Mutating a nanobody against the ribonuclease P protein

The target is the protein component of bacterial ribonuclease P, the enzyme that trims precursor tRNAs. The site lies mainly on two helices and the loops that follow them, including the chain's C-terminal end.

Target sequence: MVISSTTGFTLKENIKLKDKKRINYIFNNGSKKIQKVSIVFYVSSQRFRFLISFKRKLFNAVKRNSLKRRIKEFIRLNQYCLKKIDCSILIIRSPSSNGQLLKELGFLLDR

Starting nanobody: EVQLVESGGGVVQPGGSLRLSCVASRITVSKSVMAWYRQTPGNQRDWLATINSRGNTYYADSVKGRFTVSRDNAKNTVYLQMNSLRPEDTALYYCRDGYLGYWGQGTLVTVSS

Numbering is sequential along each chain, with no antibody scheme. All structures and outcomes here are computed predictions, untested by experiment.

At the start, the binder's framework meets target F9, L77 and Y80, its CDR1 and CDR2 loops gather around target C81, D110 and R111, and CDR3 reaches the helices. Each candidate is made from and compared with the reference, the best design so far.

The first candidate, R96E, yields a looser predicted binder. In CDR3, R96 rests against target L77, while the glutamate variant cannot be placed reliably on the target. The shorter side chain or the reversed charge could be responsible.

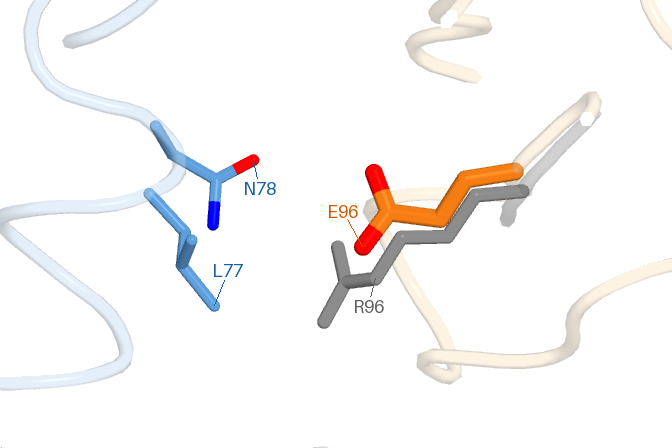
R96E near target L77 and N78, with the old side chain in gray, the new one in orange and target residues in blue. Each close-up shows one of several predicted models, with close polar atoms joined by dashes; some don't hold up in repeat predictions, and the text doesn't count them.

Relative to the reference, L100S makes the modelled interaction neither stronger nor weaker. Leucine and serine both just graze target L102, so this CDR3 side chain seems to contribute little. The reference stays.

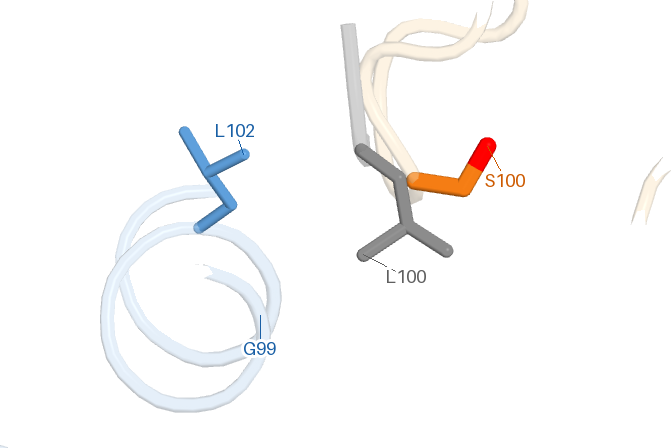
L100S beside target G99 and L102.

Next comes G98T with L100G, predicted to be looser than the reference. Binder G98 lightly brushes target F74, N78 and L109, and L100 brushes target L102. The variant has no dependable pose. A branched threonine might crowd the site, or the new glycine might slacken CDR3.

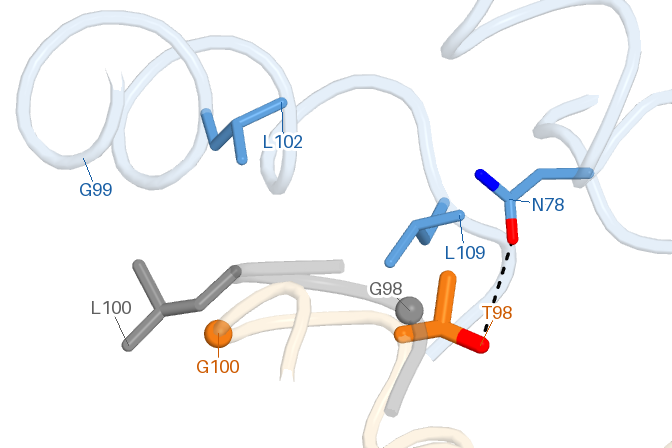
G98T and L100G with target N78, G99, L102 and L109.

Carrying Y58M, the modelled complex appears less stable than the reference. This CDR2 tyrosine lies against target C81 and hydrogen-bonds to target D110. Methionine offers neither ring nor hydroxyl, which may explain why the binder's placement becomes uncertain.

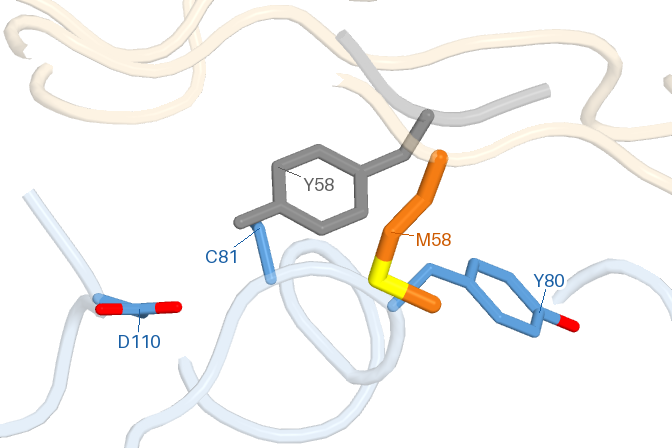
Y58M near target Y80, C81 and D110.

For the candidate with T50N and N52D, predicted affinity falls. In CDR2, T50 contacts target C81, while N52 hydrogen-bonds to the backbone of target D110 and leans on R111. No clear pose emerges afterward. Aspartate lacks asparagine's hydrogen-bond donor, though either mutation could account for the loss.

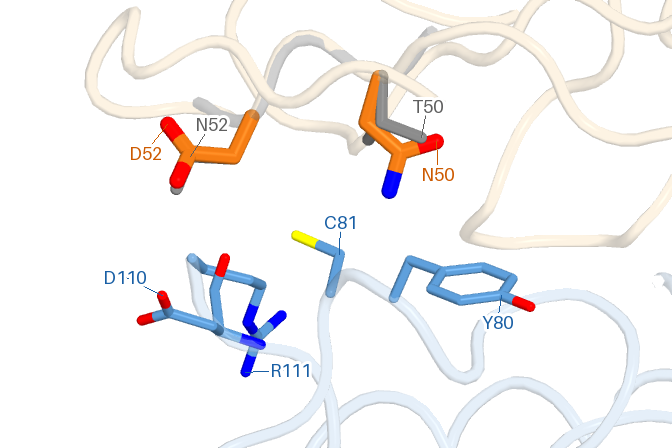
T50N and N52D laid onto the earlier design's pose, with target Y80, C81, D110 and R111.

G98N yields a binder predicted to match the reference. The asparagine settles against target N78 and hydrogen-bonds to it, but burying a polar group may cost as much as the bond returns. It is not kept.

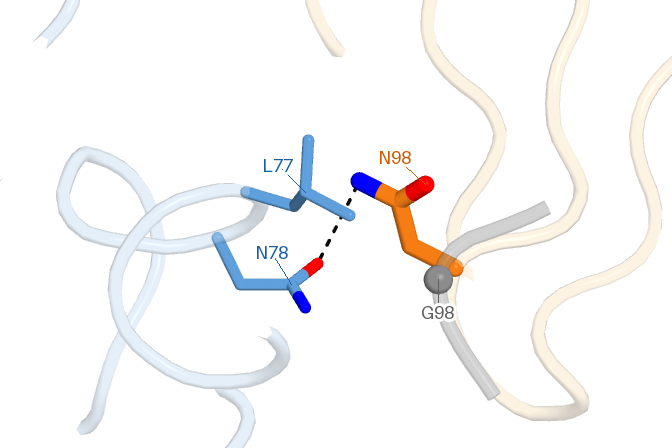
G98N beside target L77 and N78.

Together, V33P and Y99K make the predicted interaction weaker. V33 in CDR1 sits against target C81, L109 and R111, and Y99 in CDR3 against target G106 and R111. The variant's contacts are uncertain. Proline may distort the backbone, or lysine may be repelled by target K103 and R111.

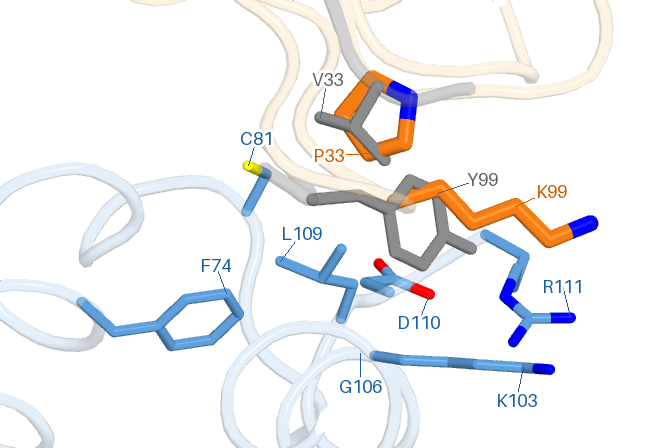
V33P and Y99K with target F74, C81, K103, G106, L109, D110 and R111.

S53E is probably indistinguishable from the reference in computed binding. At this CDR2 position, serine skims target R111, whereas glutamate presses against it, and binder R54 gains a backbone-to-backbone hydrogen bond with the same arginine. Despite the opposite charges, no new salt bridge appears. Serine stays.

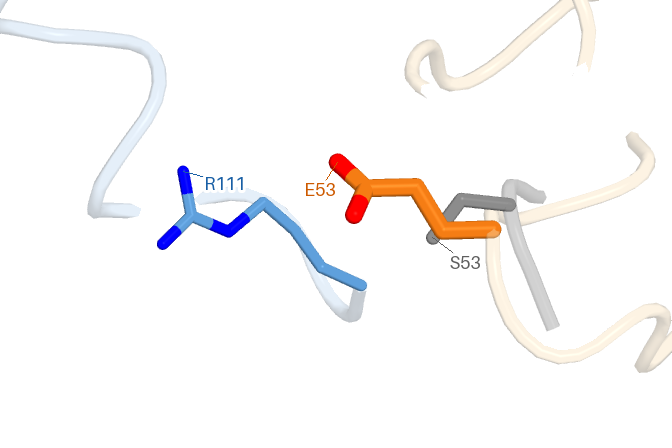
S53E next to target R111.

With R54K and Y58L, the modelled complex appears less stable. Binder R54 forms a salt bridge with target D110 and both contacts R111 and hydrogen-bonds to its backbone. Lysine keeps the charge but has fewer donors, and leucine cannot make Y58's hydrogen bond to D110. Either could explain the lack of a convincing pose.

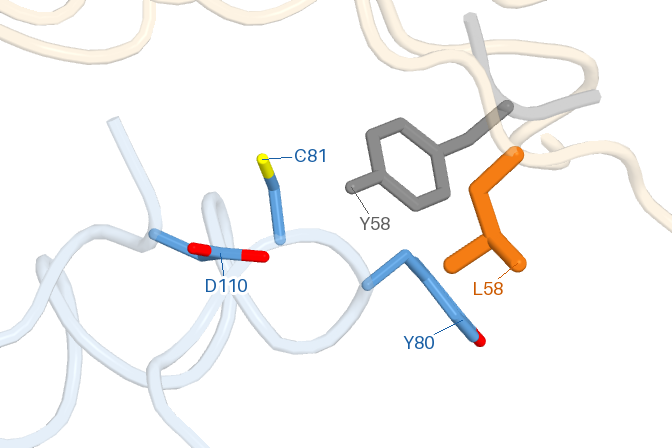
Y58L with target Y80, C81 and D110.

For the G98A variant, predicted affinity rises. Alanine fits against target L109, which glycine hardly reaches, although binder R96 loses its packing against target L77. A methyl group seems to suit this small hydrophobic space better than the larger, polar asparagine. This candidate becomes the reference.

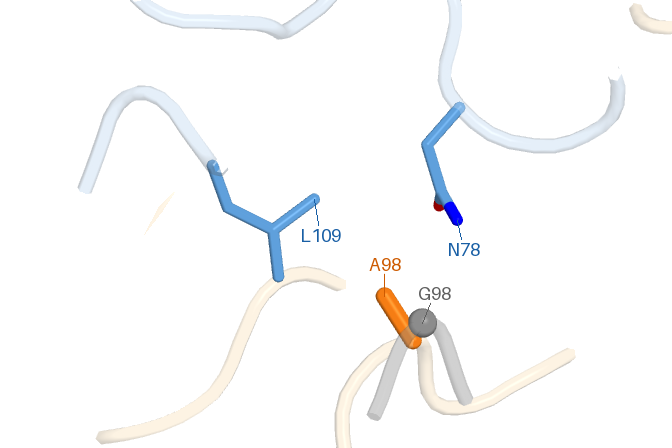
G98A beside target N78 and L109.

G101L, applied to this new reference, yields an equivalent predicted binder. The CDR3 glycine has no lasting contact, while leucine reaches target L102. Other contacts shift: binder R96 regains target L77, Y99 trades packing on target R111 for F74, and Y58 loses target C81. Gains and losses may cancel, and the reference is unchanged.

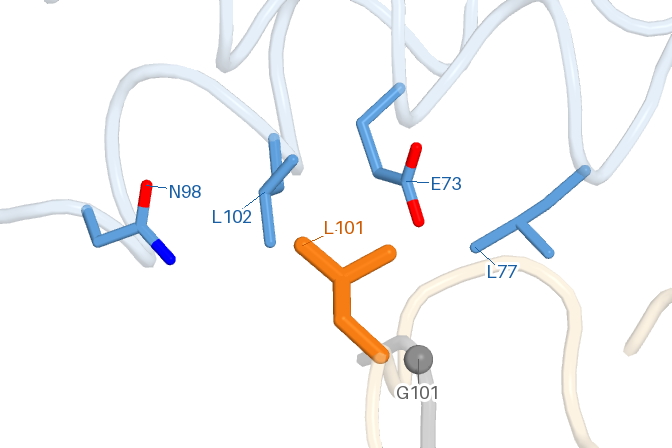
G101L with the old binder laid onto the new pose, showing target E73, L77, N98 and L102.

Relative to the reference, Y58G makes the predicted interaction weaker. Glycine gives up both the packing against target C81 and the hydrogen bond to D110. A new contact between binder Q44 and target T7 apparently cannot compensate.

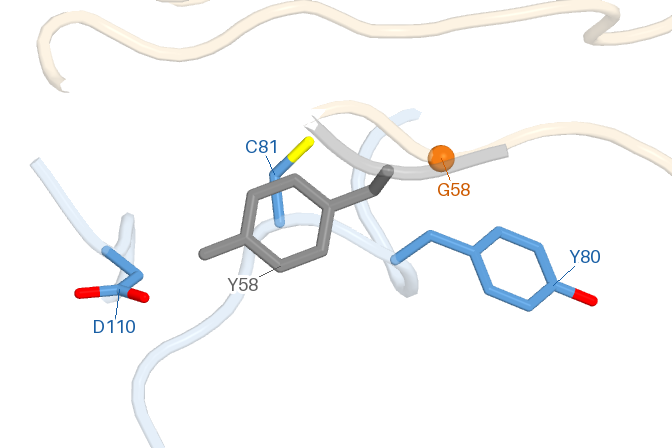
Y58G near target Y80, C81 and D110.

Now consider Y99T with G101L, predicted to be tighter than the reference. Binder Y99 lies against target G106, L109 and R111 and hydrogen-bonds to R111, whereas threonine only skims that surface. Binder L101 reaches target N98 and L102, and R54 gains a backbone hydrogen bond to target R111. Since G101L alone is neutral, the smaller residue at 99 may let CDR3 settle better, though Y99T is not tested by itself. Both mutations join the reference.

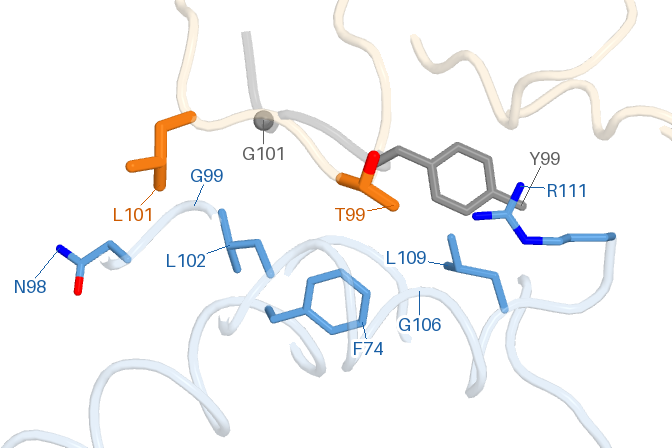
Y99T and G101L among target F74, N98, G99, L102, G106, L109 and R111.

Carrying N52G, the modelled complex appears less stable. The asparagine hydrogen-bonds to the backbone of target D110 and nestles against D110 and R111. Glycine keeps none of this, suggesting that the side chain helps anchor the target's tail.

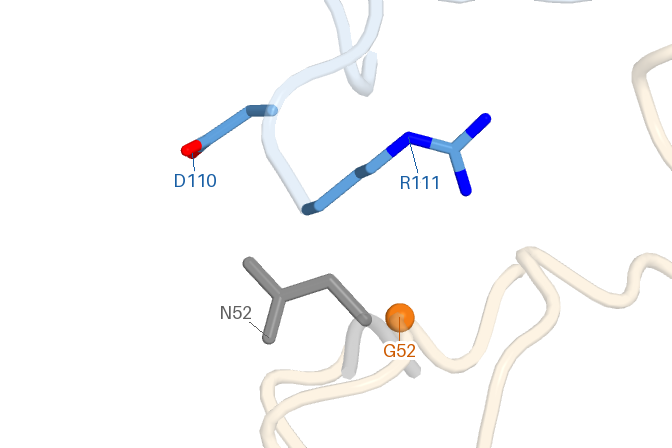
N52G beside target D110 and R111.

For the reversion A98G, predicted affinity falls. Glycine makes a backbone hydrogen bond to target N78 but surrenders the packing against L109. The methyl group seems worth more than that bond and the contacts gained elsewhere, with target C81 and F9.

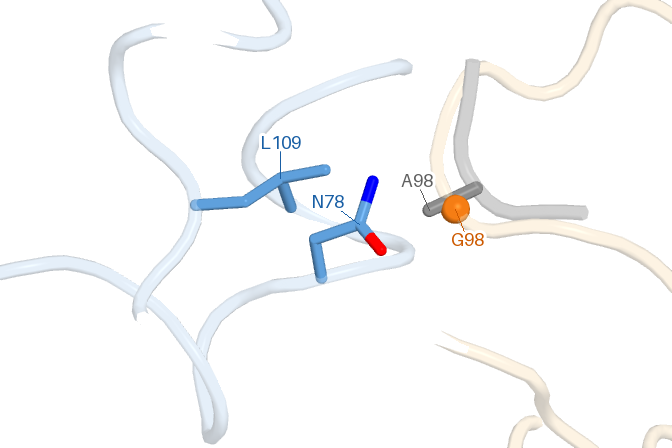
A98G with target N78 and L109.

Y58S combined with R96L yields a far looser predicted binder, with no trustworthy pose. Serine is probably too short to bridge target C81 and D110 as tyrosine does. Binder R96 only brushes target L77 and L102 in this reference, but its replacement may still share in the large loss.

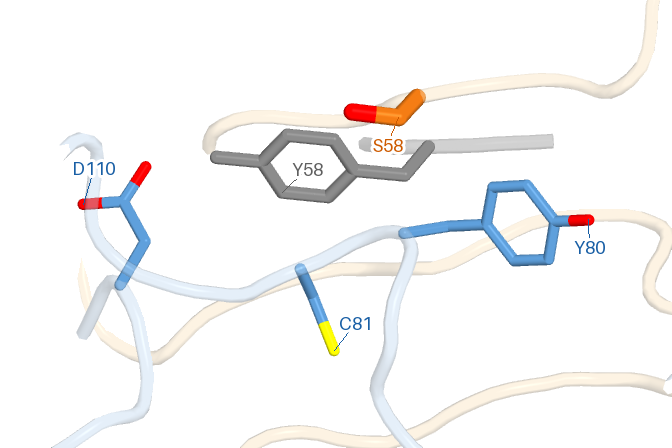
Y58S near target Y80, C81 and D110.

Relative to the reference, S53D makes the predicted interaction stronger. Serine's hydrogen bond to the backbone of target R111 gives way to packing and a salt bridge with that residue. Binder K31 gains a backbone hydrogen bond to R111 as R54 loses one. Aspartate may position its charge better than the longer glutamate, although S53E was made in an earlier reference. S53D is kept.

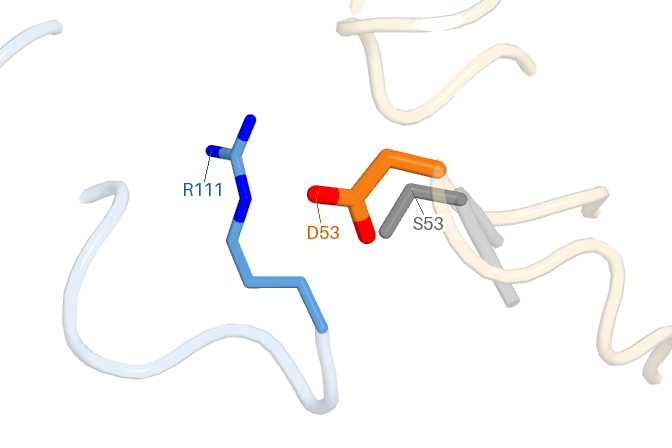
S53D next to target R111.

The best design carries S53D, G98A, Y99T and G101L. It is predicted to bind far better than the starting nanobody, and its interface is modelled with confidence.

Final sequence: EVQLVESGGGVVQPGGSLRLSCVASRITVSKSVMAWYRQTPGNQRDWLATINDRGNTYYADSVKGRFTVSRDNAKNTVYLQMNSLRPEDTALYYCRDATLLYWGQGTLVTVSS

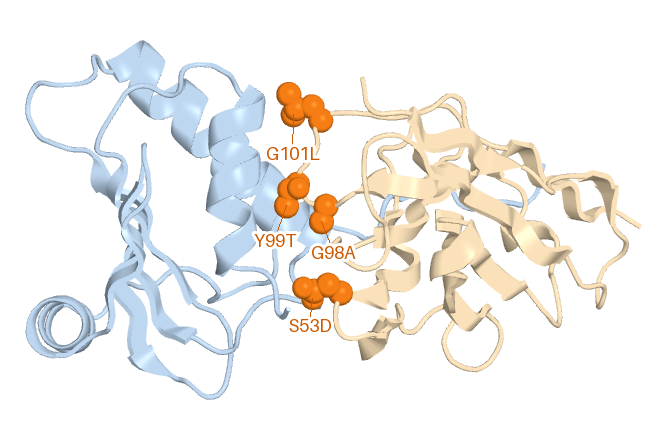
The whole final complex, with the target in pale blue, the binder in pale orange and side chains that differ from the start as orange spheres.

Against this target, the predictions favor a polar grip on the C-terminal tail. That means asparagine at binder position 52 for the backbone of target D110, aspartate at 53 and arginine at 54 for salt bridges to target R111 and D110 respectively, and tyrosine at 58 to span target C81 and D110.

In CDR3, they favor a small alanine at 98 against target L109, and a compact threonine at 99 paired with a leucine at 101 that reaches target N98 and L102. Binder V33, T50 and the framework aromatics Y37, W47 and W103 supply further packing, though none is tested alone.

The predictions argue against replacing binder Y58, cutting position 52 or 98 back to glycine, and putting glutamate at 96. They also caution against trusting a new contact by itself, since G98N, S53E and G101L each add contact without improving modelled binding.